# Shaping a minibinder against the toxin RelE

A lone phenylalanine sits among the aliphatic and charged side chains of a site formed by helices, strands and loops on RelE, an addiction module toxin from the Parcubacteria group. A 93-residue minibinder against this site was put through successive edits. All structures and binding effects here came from computation, not from measurement.

Target sequence: MYIIKESKKFRKSTRKYLRSGRIERENIESIVRILAIGGKLESKHKDHELKGRLQGVRECHMESDLLLLYQMDEENRTLLLINIGSHSELFK

Starting binder: NDDPPPNSIAGRTMILVGRMVMSKIMSKKQHEKIFEKSVKSAAKSGDLSTENIGEKVMKAVEKKYPKKFKKLSKSEKASFKAGNKVLAFKVLQ

Co-folded model of the target and the binder:
């Protein structure tokens, strides 16, 4: 089980997408809940580790073509929620 | 305060995960009673902080359910305490 932290970017991006109605809060929370208990996401989420400069960062697919960027710190047992956005927004 | 706001994604999730750990020990109603007593105890002591409330909940659960509490892992105890602290943050707003 992991303690959960949010980056400032994550908070800002989630406010934007929740206010616009592009994604529902339960969609994000259902994924974060599975990650927080150390569970595995279903294959539809295409969860994987990024490469290169972002090594150690993980990406998974949410609804509405949005991606979640997150990191697991096993030493401190912390789930860091880094950001959400479209592929073009996250990887410009 | 290092705890996430209770209405944030992280805060709502930590409350839920803490309740999942706690359900291994007691009912929701029993948890609510212990939590309410712990808030009242913290208020009487003059230290109405999320840390003090979280600590009082942990001690009360350990005293009342010592065998079940001992079976929790370190990470489960940490998540249980963290969830109670966010819940305390919600109540103290």
């Amino acid at each position: 089980m992991y303690i959960i932290k949010e980056s400032k970017k994550f908070r800002k991006s989630t406010r934007k997408y929740l206010r616009s109605g592009r994604i529902e809060r339960e969609n994000i929370e259902s994924i974060v809940r599975i990650l927080a208990i150390g569970g595995k996401l279903e294959s539809k989420h295409k969860d994987h580790e990024l490469k290169g400069r972002l090594q150690g960062v993980r990406e998974c697919h949410m609804e509405s073509d949005l991606l979640l960027l997150y990191q697991m710190d096993e030493e401190n047992r912390t789930l860091l929620l880094i950001n959400i956005g479209s592929h073009s927004e996250l990887f410009k | 305060n290092d705890d996430p706001p209770p209405n944030s994604i992280a805060g709502r999730t930590m409350i839920l995960v803490g309740r999942m750990v706690m359900s291994k020990i007691m009912s929701k109603k029993q948890h609510e009673k212990i939590f309410e007593k712990s808030v009242k105890s913290a208020a009487k002591s003059g230290d109405l902080s999320t840390e003090n409330i979280g600590e009082k909940v942990m001690k009360a659960v350990e005293k009342k359910y010592p065998k079940k509490f001992k079976k929790l892992s370190k990470s489960e105890k940490a998540s249980f305490k963290a969830g109670n602290k966010v819940l305390a943050f919600k109540v103290l707003q």

Each mutant was made from, and compared with, the best design so far, called the parent sequence. Its edits were discarded unless described as kept.

## The start of helix 1

The first mutant carried I9R. Binder I9, in helix 1, nestled against target F10, I28, E29 and V32, and made a backbone hydrogen bond to target E6. Per the model, I9R probably impaired recognition severely. No reliable binding mode emerged, plausibly because a long, charged side chain could not be buried in this largely nonpolar pocket.

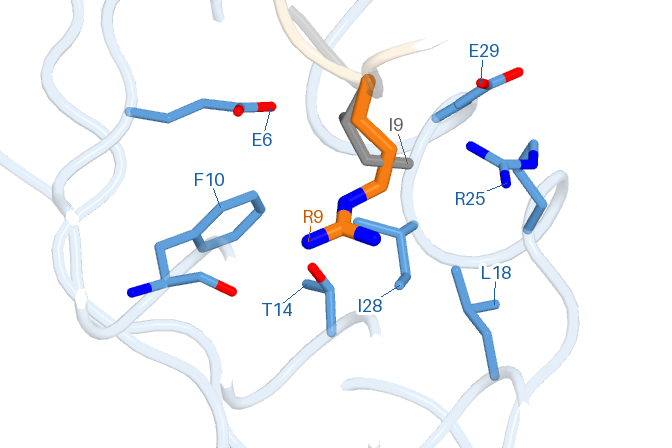
I9R laid onto the parent's pose near target F10, I28 and E29, with the old side chain gray, the new one orange and target residues blue. Here and below, any dashes link polar atoms that lie close in one sampled model; only those that persist from model to model count as bonds in the text.

S8D altered the adjoining loop serine, which only grazed target E6 and R25. It was predicted to impair binding greatly, and the binder could not be placed with confidence. Repulsion between the aspartate and target E6 was one possible cause.

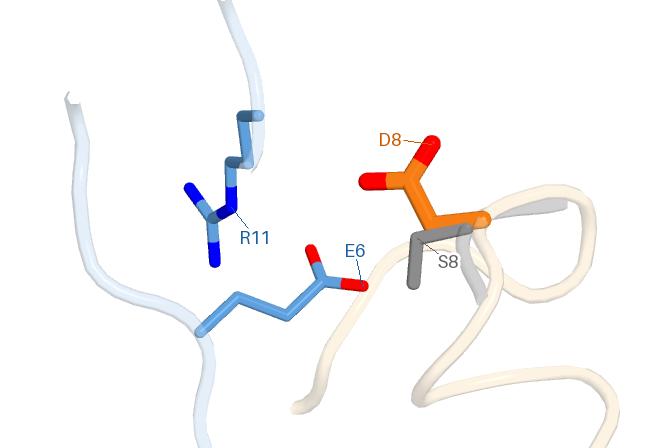
S8D beside target E6 and R11.

I9L exchanged the isoleucine lying against target F10, I28, E29 and V32 for its isomer. This mutant was computed to bind far more loosely, again without a dependable pose. Leucine is similarly hydrophobic but branches farther from the backbone, so shape seemed to matter too.

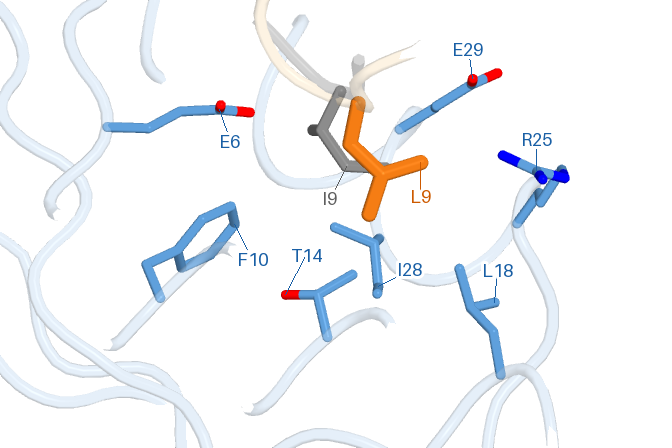
I9L among target E6, F10, I28 and E29.

I9L+R12K+M14V+S75E combined that pocket edit with three others. Binder R12 had lain against target R25 and formed a salt bridge with E29, binder M14 had covered target I3 and I4, and binder S75, in helix 5, had skimmed target M1 and R77. In the model, the combination probably impaired recognition severely. No trustworthy pose remained to explain why, although I9L alone had cost about as much.

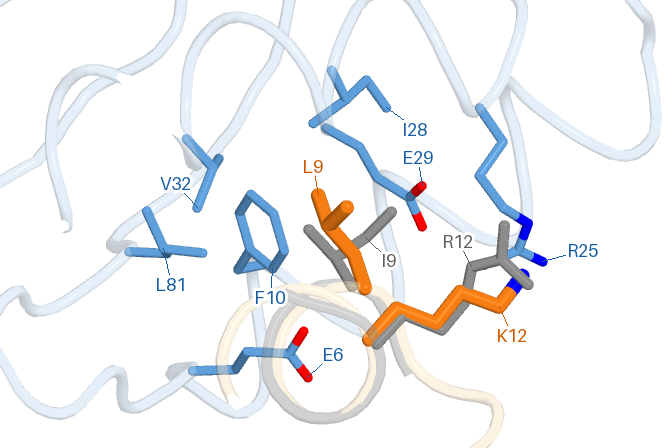
I9L and R12K laid onto the parent's pose near target F10, R25, E29 and V32.

## Helices 1 and 5 and the target's N-terminus

E76L replaced a helix 5 glutamate that scarcely reached target M1. The prediction was that it impaired binding. The leucine settled against M1, but binder M14 lost target I3, and binder V17 and M20 lost target I37. The new contact may have come at the expense of the seating of helix 1.

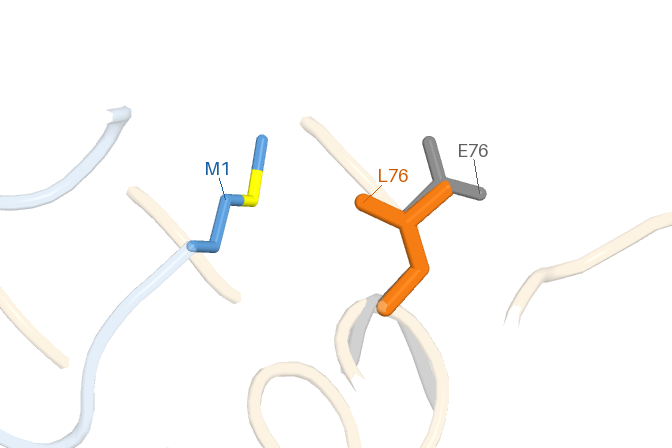
E76L beside target M1.

I9L+R12K+L16F+S79D revisited the pocket and salt bridge, and also changed binder L16, which brushed target R33, and binder S79, which rested on target M1. The mutant was expected to bind more loosely. Binder F16 met target R33, binder D79 hydrogen-bonded to the backbone of target M1, and binder K12 kept the salt bridge. Binder L9 occupied the pocket, but the backbone hydrogen bonds from binder positions 7, 9 and 10 to target R25 and E6 disappeared. Their loss may have outweighed the gains, though no single edit could be blamed.

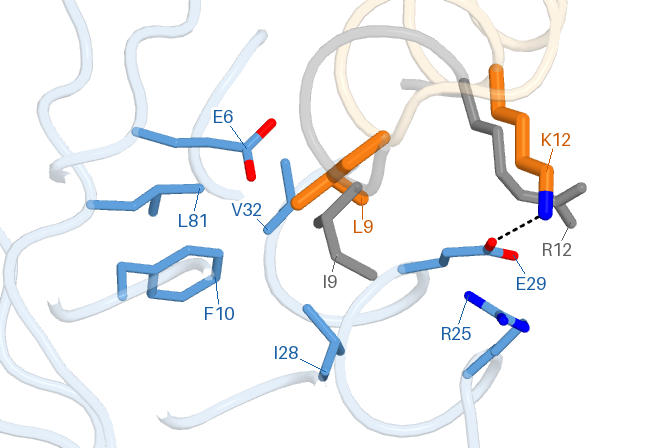
I9L and R12K with target E6, F10, R25, E29 and V32.

E76A trimmed the glutamate at the fringe of target M1. Per the model, it probably left recognition intact. The alanine was equally peripheral, and only the contact between binder V17 and target M1 was lost, suggesting that the glutamate's charge contributed little.

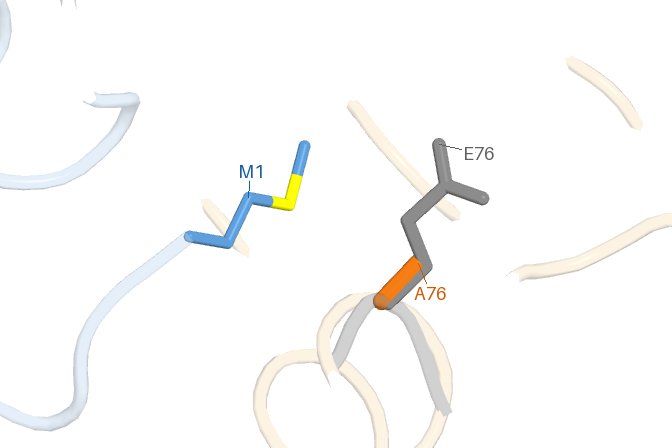
E76A beside target M1.

## The face of helix 1

T13V changed a helix 1 threonine that pressed against target I4, V32 and R33. It was predicted to improve binding greatly. Valine kept those partners and added target E29. Swapping a hydroxyl for a methyl preserved the branched shape and presumably avoided burying a polar group against nonpolar side chains. T13V entered the parent sequence.

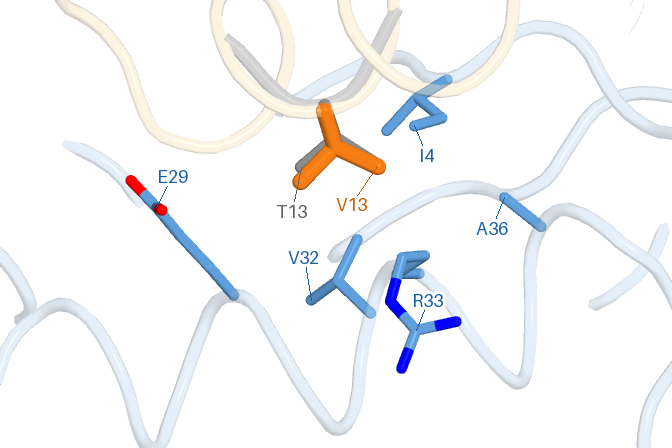
T13V among target I4, E29, V32 and R33.

V17L enlarged the residue one turn along, which touched target M1 and I37. The mutant was computed to bind much like the parent sequence. Leucine reached target A36 instead, while binder M20 lost target I37, apparently an even trade.

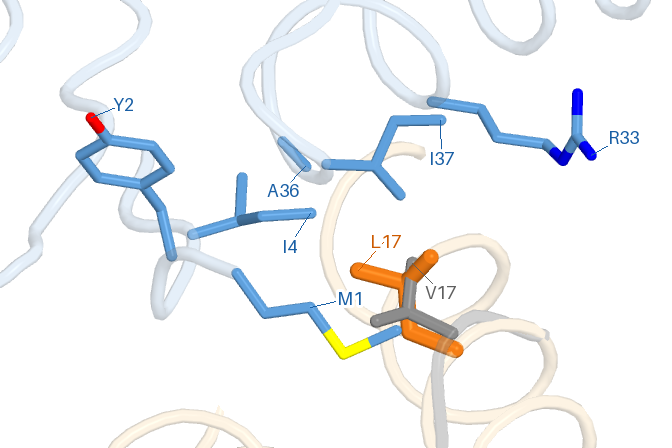
V17L near target M1, A36 and I37.

P4A+R12E+E76D+A82I changed the arginine paired with target E29 and three marginal binder residues: loop P4 near target I4 and R11, E76 near target M1, and helix 5 residue A82 near target I3. According to the model, the set probably impaired recognition severely. Binder I82 gained a hold on target I3, but the salt bridge vanished, as did the contacts of binder V17 with target I37 and binder S79 with target M1. Placing a negative charge opposite target E29 was a likely cause, though R12E was never tested alone.

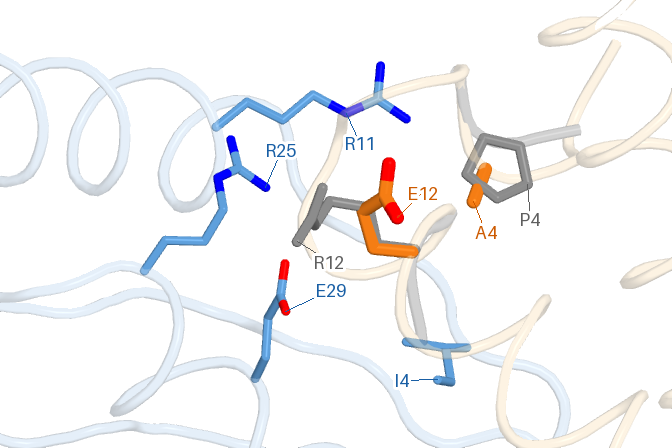
R12E and P4A with target I4, R11, R25 and E29.

M14Q replaced the methionine lying across target strand residues I3 and I4. It was predicted to improve binding. Glutamine stayed against I4 and hydrogen-bonded to its backbone, while binder P5 and L16 gained contacts with target R11 and R33, respectively. The amide probably satisfied an exposed backbone group that methionine could only cover. M14Q was kept.

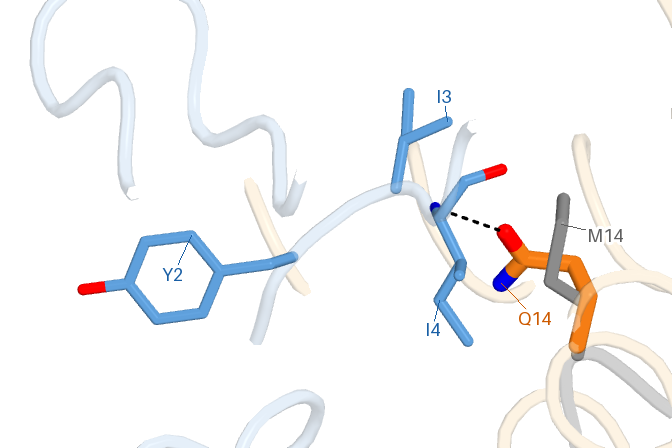
M14Q along target Y2, I3 and I4.

## The rim of the interface

S8R returned to the loop serine bordering target E6 and R25. This mutant was expected to bind far more loosely. Arginine lay against target E6 and R11, close to the latter's positive charge, and binder I9, P5 and L16 lost target V32, R11 and R33, respectively. With S8D, this suggested that a spot flanked by opposite charges tolerated neither sign.

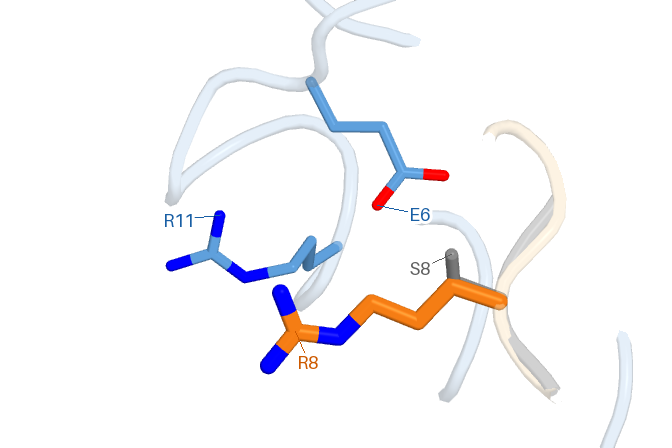
S8R beside target E6 and R11.

N7Q+M20K+S75E+E76P spanned the loop and both contacting helices. Binder N7 had made a backbone hydrogen bond to target R25, and binder M20 had touched target I37. Binder S75 by now hydrogen-bonded to the backbone of target M1, which binder E76 grazed. Per the model, the set probably impaired recognition. Binder Q7 kept its bond and binder P76 met target M1, but binder K20 found no stable partner and binder E75 traded the hydrogen bond for contact with target R77. Losing the nonpolar contact at position 20 may have contributed, but the edits were not separated.

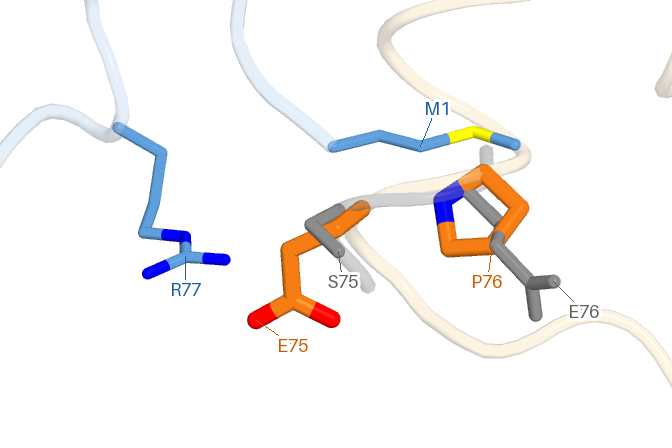
S75E and E76P with target M1 and R77.

N7D+L16E+S75G+S79A altered the same two hydrogen-bonding residues, along with binder L16 on target R33 and binder S79 on target M1. The combination was predicted to improve binding. Binder E16 formed a salt bridge with target R33 despite the nearby target E29, while binder D7 and A79 preserved their predecessors' contacts. Binder G75 gave up the bond to target M1, but binder Q14 and K74 gained hydrogen bonds to the backbones of target Y2 and E75, respectively. These polar pairings plausibly helped, although no edit earned individual credit. All four were kept.

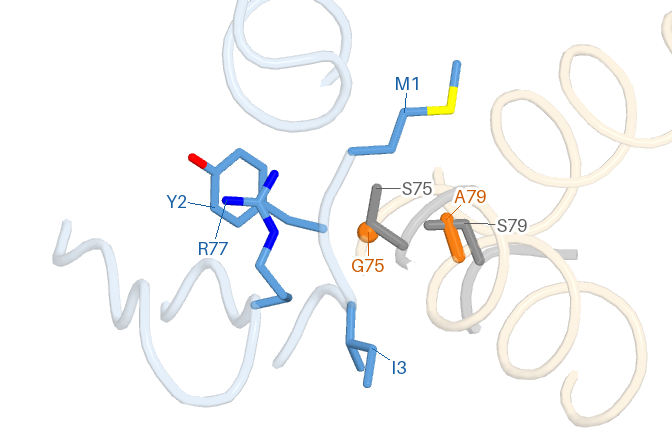
S75G and S79A near target M1, Y2, I3 and R77.

P4A, now alone, removed the loop proline that skirted target I4 and R11. The mutant was computed to bind about as tightly as the parent sequence. Alanine made no lasting contact, implying that this position mattered little.

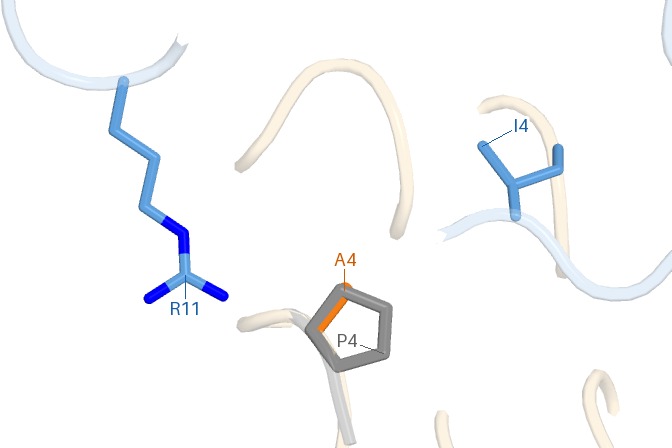
P4A near target I4 and R11.

S8T added a methyl to the serine at the edge of target E6 and R25. In the model, it probably left recognition intact. Threonine touched target R11, while binder D7 lost its backbone bond to target R25. A small, neutral side chain apparently fitted where charged ones had not.

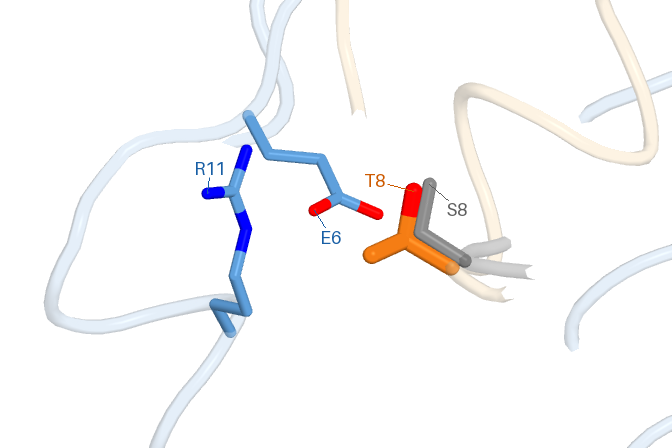
S8T beside target E6 and R11.

## The whole interface

The best design carried N7D+T13V+M14Q+L16E+S75G+S79A. It was predicted to bind far better than the starting binder, with a confidently modelled interface.

Final binder: NDDPPPDSIAGRVQIEVGRMVMSKIMSKKQHEKIFEKSVKSAAKSGDLSTENIGEKVMKAVEKKYPKKFKKLSKGEKAAFKAGNKVLAFKVLQ

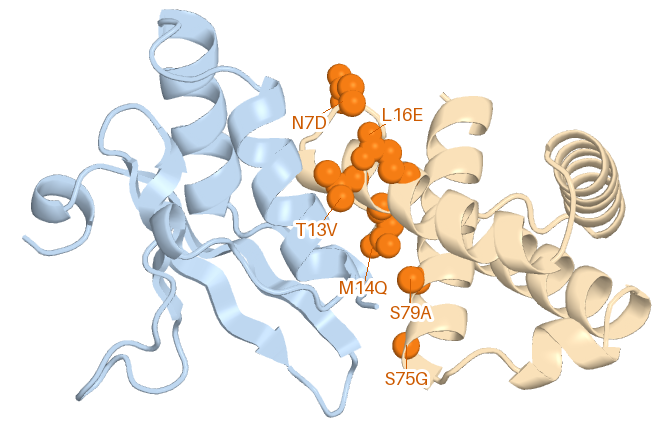
The final complex, with the target pale blue, the binder pale orange and side chains that differ from the start as orange spheres.

The predictions favored an interface carried by binder helix 1: isoleucine at 9 in the pocket beside target F10, valine at 13 against target I4 and V32, and glutamine at 14 bonding to the backbone of target Y2 and I4. Nonpolar binder residues at 17, 20 and 21 covered the patch formed by target M1 and I37. Binder R12 and E16 complemented target E29 and R33, though the evidence for both came from combined edits. Helix 5 added support, with alanines against target M1 and I3.

The predictions disfavored arginine or even leucine at binder position 9, either charge at 8, leucine at 76 and, less certainly, charge reversal at 12 or lysine at 20. New contacts at the rim generally failed to pay when helix 1 lost its own.